Scientist: The surface this nanobody covers is mostly β-strands and their connecting loops, on a molybdate metabolism regulator from Planococcus.

The target sequence, possibly a single domain of the protein, is: MEKSLVCITAYSNKFWKIKAQGNVFIVLYGKIGSGGSVNTKEFPSEELCLKEAYKLIDSKLKKGYRESDQEEEWSSRFSQKLDNLK

The starting nanobody, numbered sequentially along its chain, is: EVQLQASGGGFVQPGGSLRLSCAASGSGSSLRTVGWFRQAPGKEREFVSAIIAGSREISYYADSVKGRFTISRDNSKNTVYLQMNSLRAEDTATYYCAPNKNMNPNGGPDYWGQGTQVTVSS

Backbone model:
Amino acid sequence: MEKSLVCITAYSNKFWKIKAQGNVFIVLYGKIGSGGSVNTKEFPSEELCLKEAYKLIDSKLKKGYRESDQEEEWSSRFSQKLDNLK
Amino acid sequence: EVQLQASGGGFVQPGGSLRLSCAASGSGSSLRTVGWFRQAPGKEREFVSAIIAGSREISYYADSVKGRFTISRDNSKNTVYLQMNSLRAEDTATYYCAPNKNMNPNGGPDYWGQGTQVTVSS
Repeated sequence: MEKSLVCITAYSNKFWKIKAQGNVFIVLYGKIGSGGSVNTKEFPSEELCLKEAYKLIDSKLKKGYRESDQEEEWSSRFSQKLDNLK
Repeated sequence: EVQLQASGGGFVQPGGSLRLSCAASGSGSSLRTVGWFRQAPGKEREFVSAIIAGSREISYYADSVKGRFTISRDNSKNTVYLQMNSLRAEDTATYYCAPNKNMNPNGGPDYWGQGTQVTVSS
């Protein structure tokens, strides 16, 4: 599972990205154009990892972030464009 | 504490390839989580790629290198590799590898080590 979010307003120019696979997720975030910061977290189960990942995504959406990328679907590594593959 | 050493840098033409290595001193399993970062002169250090061992290995890439770079892990050698293909002039930088705890912006410079220089020039 992978999601890319941005928050672009008159006062904000930020990105936030998450990828969850197995019992781990990784987050990359920061100002657009910067190298960003990385955070990773491991969980006792895949179910808890996904639950917490979606909780973070919902929190960001409520703060005014929106989706910025069409490639964050479940099989993003195997699909570069949905209309071209599977 | 674990210190990581990046190696394998060099001079390469645009479109060329290099493979970087990140090895730990000692035989621990501290290479479960490794991140690659790079810093060009006059720029801030930026994230390149990370690999995290777990029930299913996860790899992640900055957008600027996605599709060109591949991170991998060799458990038998306790080594992480960064295969860099289709290199461009903007990939010129000193490359560093770090464990998860040193990915914090407040991490000390000693945890980054000397890095390895990659220069992409015709």

What holds the two together?

Colleague: Every structure and binding outcome here is a computed prediction, with nothing measured. The binder's I52 and I58, in CDR2, and its framework residues F47 and Y60 cover a hydrophobic patch formed by the target's V24, I26 and L28. M103 in CDR3 rests on target V38. Salt bridges join binder R32, R56, D63 and K66 to target E42, E46, K17 and E2, respectively.

Scientist: Taking this design as the reference, to be replaced whenever a variant beats it, what does S55→G in CDR2 do?

Colleague: It is predicted to bind worse. Serine only grazes the target's G22 and N23, yet with glycine the binder has no reliable placement. Such light contacts explain little, though glycine may make the loop too flexible.

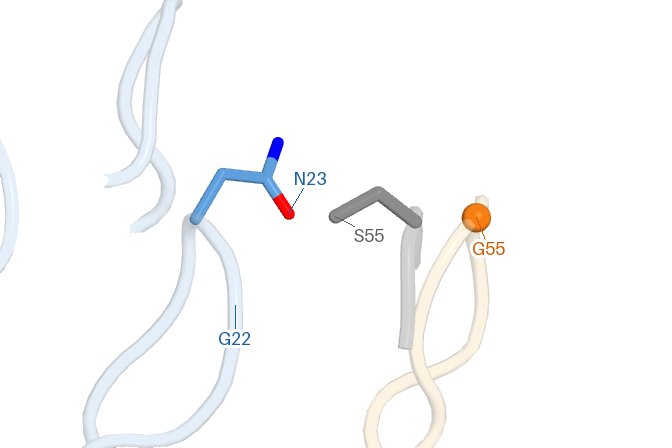
Binder mutation S55→G beside target G22 and N23, with the old side chain in gray, the new in orange and target residues in blue. These views use one predicted model apiece and draw its polar contacts as dashes; the text goes by what most predictions agree on, which may be fewer bonds.

Scientist: And N100→S, in CDR3?

Colleague: The prediction is essentially unchanged. Asparagine brushes target T40, while serine makes no lasting contact. Binder N102 gains a hydrogen bond to target N39, without evident benefit. The reference stays.

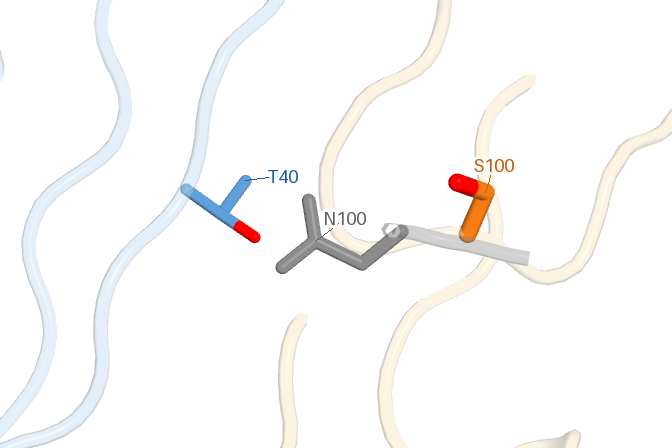
Binder mutation N100→S with target T40.

Scientist: What about I58→L in CDR2?

Colleague: The modelled interface improves greatly. Leucine keeps isoleucine's contacts with target K19, A20, Q21 and V24 and also reaches I26, while binder R56 now leans on Q21. Leucine is just as hydrophobic but branches farther from the backbone, which probably fits this patch more closely. This variant becomes the reference.

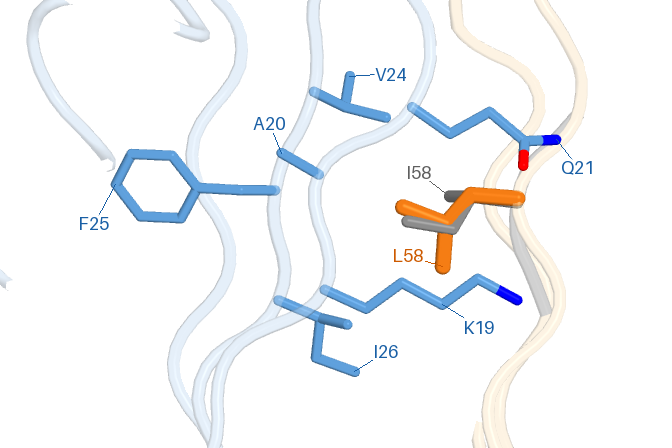
Binder mutation I58→L among target K19, A20, Q21, V24 and I26.

Scientist: How does G54→S fare in the same loop?

Colleague: It underperforms badly in silico. Glycine skims target N23 and V24. Serine settles against V24, but binder S55 loses its packing against N23, and R56 against G22. The loop may need glycine's small size or backbone freedom to seat its neighbours.

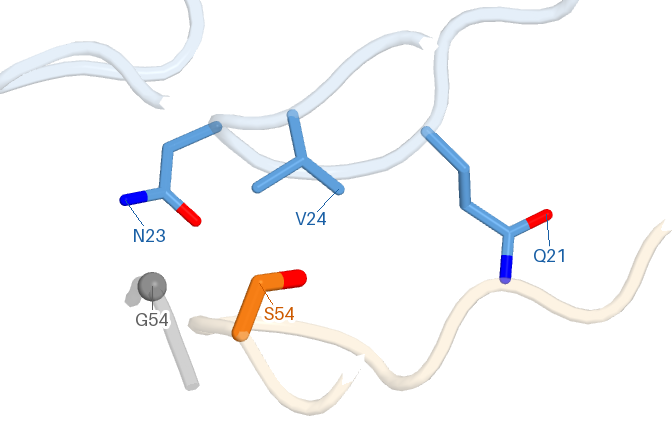
Binder mutation G54→S near target Q21, N23 and V24.

Scientist: What happens with N102→S in CDR3?

Colleague: Predicted binding holds level. In this reference the asparagine only just reaches target N39, and serine has no consistent partner, so there seems little to lose.

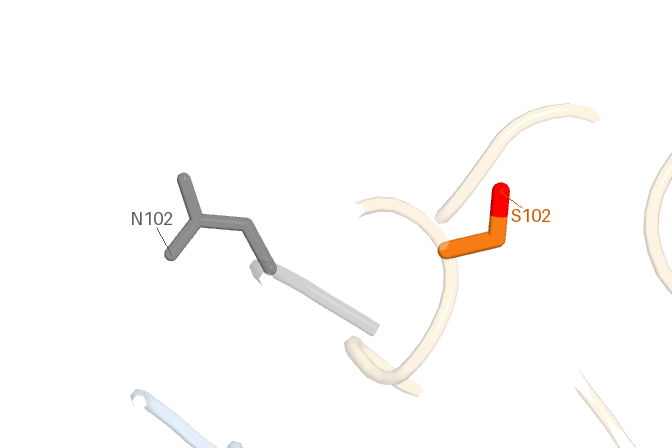
Binder mutation N102→S, with the old binder laid onto the new pose and no target residue near enough to draw.

Scientist: And L58→P?

Colleague: That variant is predicted to bind far worse. Leucine's spread of contacts from target K19 to I26 gives way to an uncertain pose. Proline has less reach, lacks a backbone NH and restricts the chain, any of which could disrupt the fit.

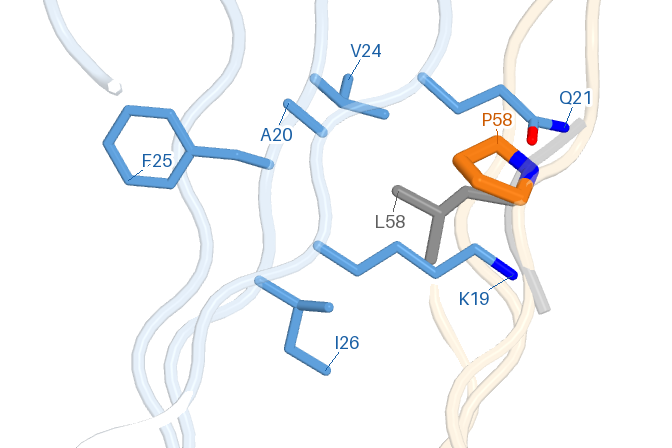
Binder mutation L58→P laid onto the earlier pose, with target K19, A20, Q21, V24 and I26.

Scientist: Back in CDR3, what of N100→G?

Colleague: It outperforms the reference in silico. Glycine gives up asparagine's faint touch on target T40, and the gains come farther along the loop. Binder N102 hydrogen-bonds to target N39, M103 forms a backbone-to-backbone hydrogen bond with V38, and P105 rests on G36. Glycine plausibly lets CDR3 lie along that strand. The N39 bond also appears with serine at 100, so it is unlikely to be the whole reason. The reference now carries L58 and G100.

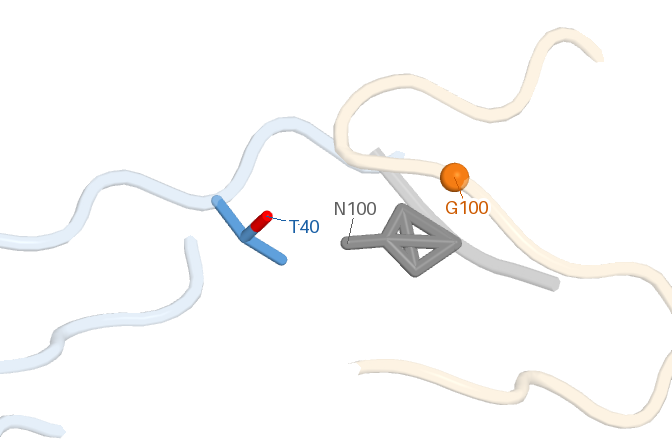
Binder mutation N100→G with target T40.

Scientist: What if I52→T and G100→V come together?

Colleague: The modelled interface deteriorates sharply. I52 lies against target V24, I26 and T40 and G100 has no stable contact, but after the change the binder cannot be placed with confidence. Threonine adds polarity at a hydrophobic patch and valine stiffens CDR3. This variant cannot apportion the blame.

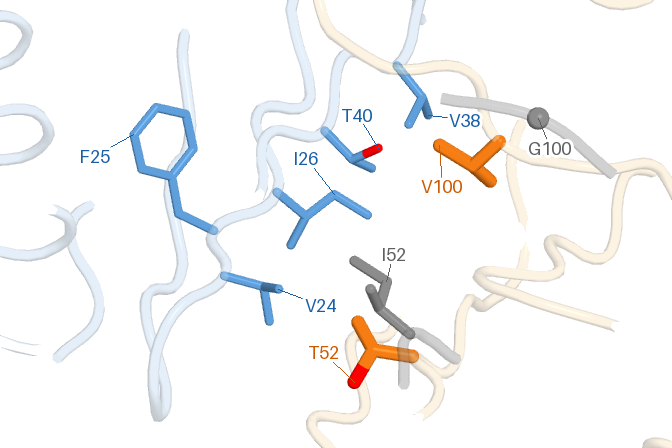
Binder mutations I52→T and G100→V laid onto the earlier pose, with target V24, I26, V38 and T40.

Scientist: How about K101→T in CDR3?

Colleague: It performs about the same in silico. Lysine hydrogen-bonds through its backbone to target T40, including to T40's own backbone. Threonine keeps the backbone-to-backbone link, which suggests that the long, charged side chain is dispensable. K101 stays in the reference.

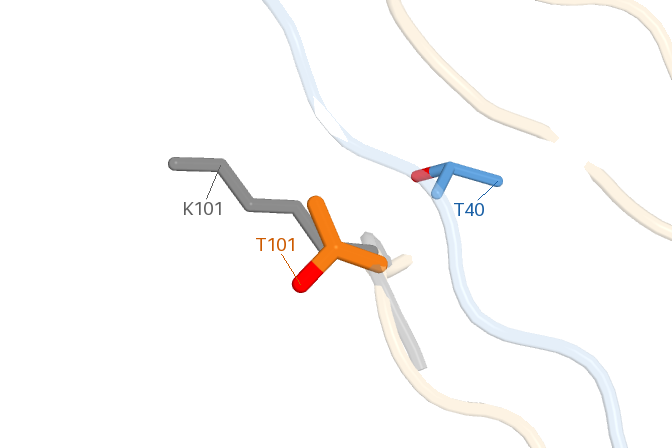
Binder mutation K101→T with target T40.

Scientist: And I52→A?

Colleague: Alanine is predicted to bind worse. Of isoleucine's target partners, V24, I26 and T40, it retains only I26. Binder T33 picks up contact with T40 and L58 with F25, but this apparently fails to replace the missing hydrophobic bulk.

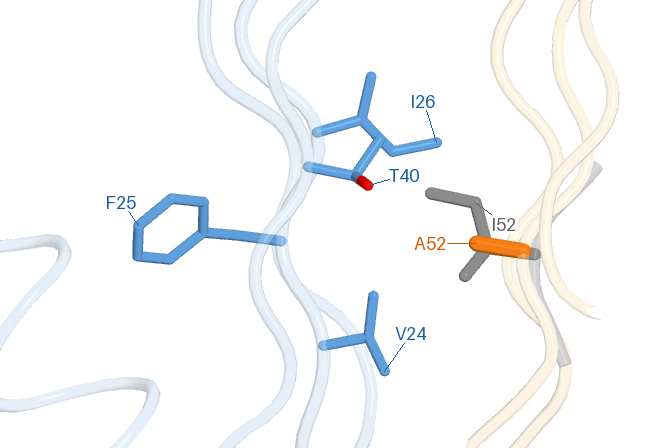
Binder mutation I52→A with target V24, F25, I26 and T40.

Scientist: What does K101→I give?

Colleague: A variant that underperforms by a wide margin in silico. Where lysine's backbone bonds to target T40, isoleucine leaves the whole pose in doubt. The contacts don't explain why. Branching near the backbone cannot be enough, since threonine has it too, though a larger, wholly nonpolar branched group may be harder to accommodate.

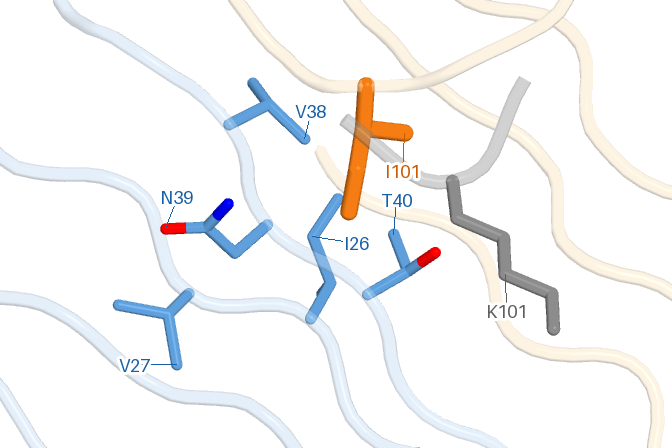
Binder mutation K101→I laid onto the earlier pose, with target I26, V38, N39 and T40.

Scientist: How does the target take L58→Y?

Colleague: The modelled interface deteriorates severely. Tyrosine keeps target Q21 and V24 and adds G22, but loses K19, A20 and I26. The binder shifts, breaking the backbone hydrogen bond between its F47 and target G35, along with S55's packing against N23 and its bond to that residue's backbone. The ring is probably too bulky for leucine's place.

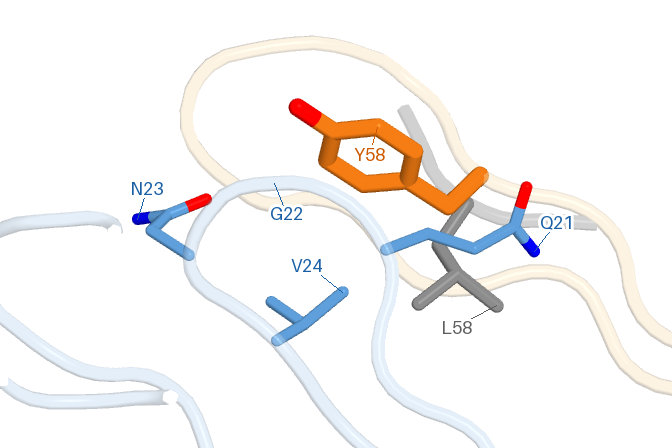
Binder mutation L58→Y, with the old binder laid onto the new pose, near target Q21, G22, N23 and V24.

Scientist: And R56→K in CDR2?

Colleague: There is no real change in predicted binding. Lysine preserves the salt bridge to target E46 and the contact with G22. It lets go of Q21, while binder L58 gains F25. Either positive side chain seems to serve, and the reference keeps arginine.

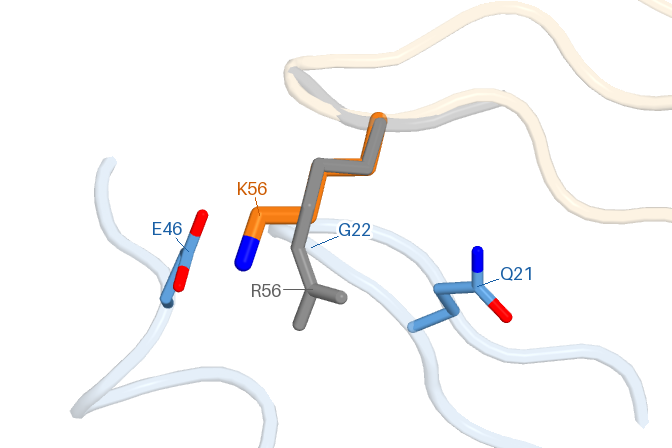
Binder mutation R56→K with target Q21, G22 and E46.

Scientist: What does I52→T do alone?

Colleague: It is predicted to bind much worse. Threonine still meets target V24 and I26 but loses T40, and binder L58 trades A20 for F25. Alanine also loses T40 but costs less, so size is not everything, and a hydroxyl against nonpolar side chains may carry its own penalty. This mutation could account for the earlier double variant's result, leaving valine at 100 unjudged.

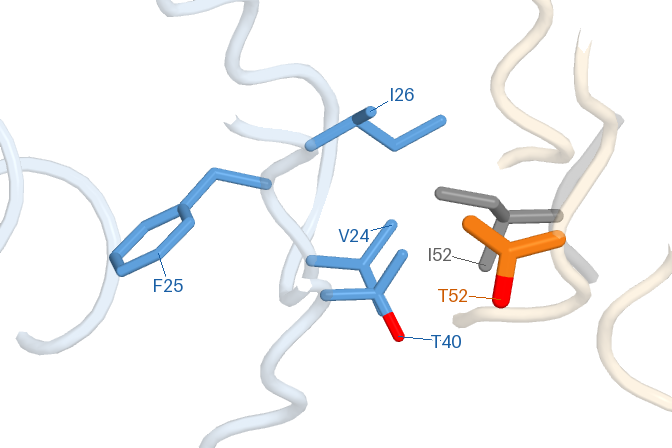
Binder mutation I52→T with target V24, F25, I26 and T40.

Scientist: And L58→D?

Colleague: In silico it underperforms heavily. Leucine's packing is replaced by no dependable binding arrangement. Although target K19 is nearby, aspartate would bring a charge against the nonpolar A20, V24 and I26, where shedding its water is likely to be costly.

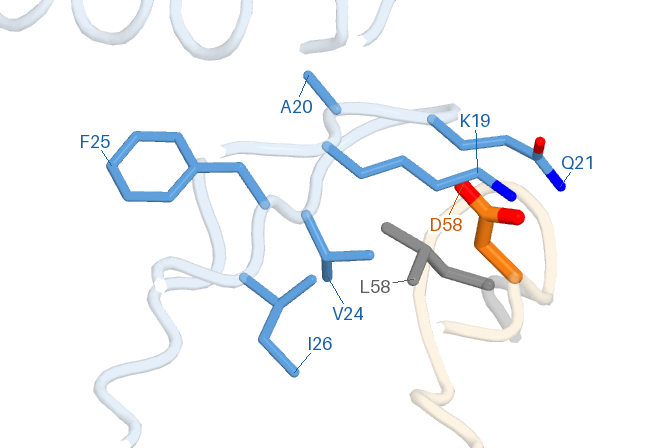
Binder mutation L58→D laid onto the earlier pose, with target K19, A20, Q21, V24 and I26.

Scientist: What comes of S55→T in CDR2 together with G107→R in CDR3?

Colleague: The pair is predicted to bind better. In this reference, S55 already lies against target N23 and hydrogen-bonds to it and to target E46. Threonine keeps all that, adds a further hydrogen bond to N23 and packs against E46, perhaps helped by its extra methyl. Neither glycine nor arginine at 107 holds a contact, and binder F37 loses target V38. The visible gains are at 55, but neither mutation appears alone, so the credit cannot be assigned. Both enter the reference.

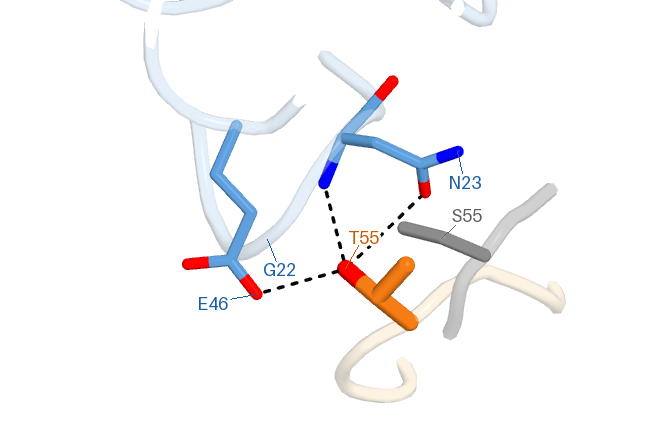
Binder mutations S55→T and G107→R, with target G22, N23 and E46.

Scientist: Next to that threonine, what does G54→D do?

Colleague: The modelled interface deteriorates markedly. Where glycine only skims the surface, aspartate hydrogen-bonds to target N23 and presses on V24, but it sits near the like charge of target E42, and binder T55 loses its hydrogen bonds to N23. Repulsion may contribute, yet neutral serine also does poorly here, so the likelier common cause is that a side chain disturbs the loop.

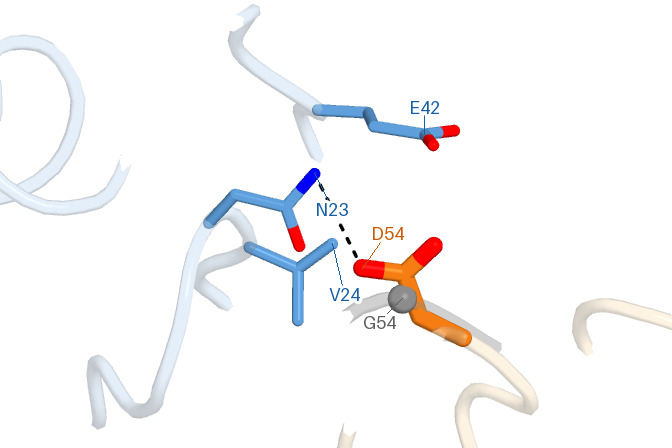
Binder mutation G54→D with target N23, V24 and E42.

Scientist: And L58→A?

Colleague: Far worse binding is predicted. Alanine holds only target Q21, giving up K19, A20, V24 and I26. Binder T55 also stops packing against target E46, and K101 loses a hydrogen bond to T40. A methyl group seems too small to fill the site, and the loosening may spread to CDR3.

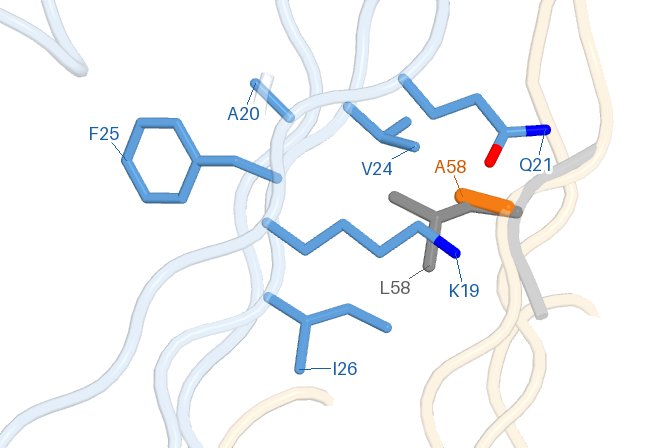
Binder mutation L58→A among target K19, A20, Q21, V24 and I26.

Scientist: Which design comes out best overall?

Colleague: The one carrying S55→T, I58→L, N100→G and G107→R. It is predicted to bind far better than the start, with a confidently modelled interface.

Its sequence is: EVQLQASGGGFVQPGGSLRLSCAASGSGSSLRTVGWFRQAPGKEREFVSAIIAGTRELSYYADSVKGRFTISRDNSKNTVYLQMNSLRAEDTATYYCAPGKNMNPNRGPDYWGQGTQVTVSS

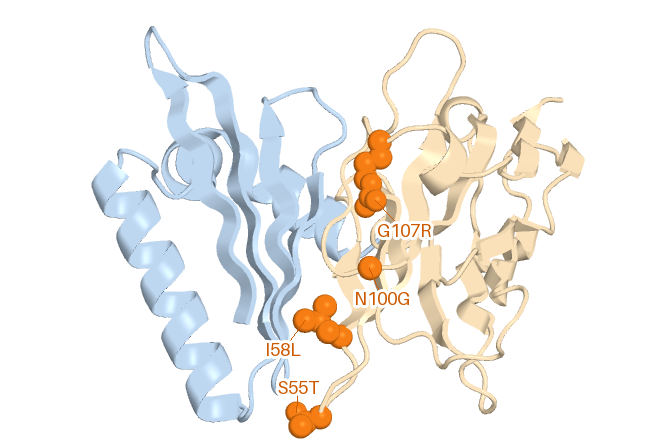
The whole final complex, with the target in pale blue, the binder in pale orange and side chains that differ from the start as orange spheres.

Scientist: So what does this target want from a binder?

Colleague: The predictions favor well-fitted aliphatic side chains over the target's V24 and I26: leucine at binder position 58 and isoleucine at 52. Binder F47 and Y60 extend that cover to target L28, and salt bridges from binder R32 and D63 flank it, though none of these is varied here.

At the target's G22–N23 turn, they favor glycine at binder 54, a small hydroxyl side chain at 55, and arginine or lysine at 56 facing target E46. Threonine at 55 is supported only in combination with R107.

Along the target's V38–T40 strand, they favor backbone hydrogen bonds from binder 101 and 103, apparently helped by glycine at 100. Position 101 accepts lysine or threonine, and serine at 102 is tolerated in the earlier reference.

The changes to avoid, by these predictions, are small, charged, aromatic or proline residues at 58, smaller or polar ones at 52, serine or aspartate at 54, glycine at 55 and isoleucine at 101.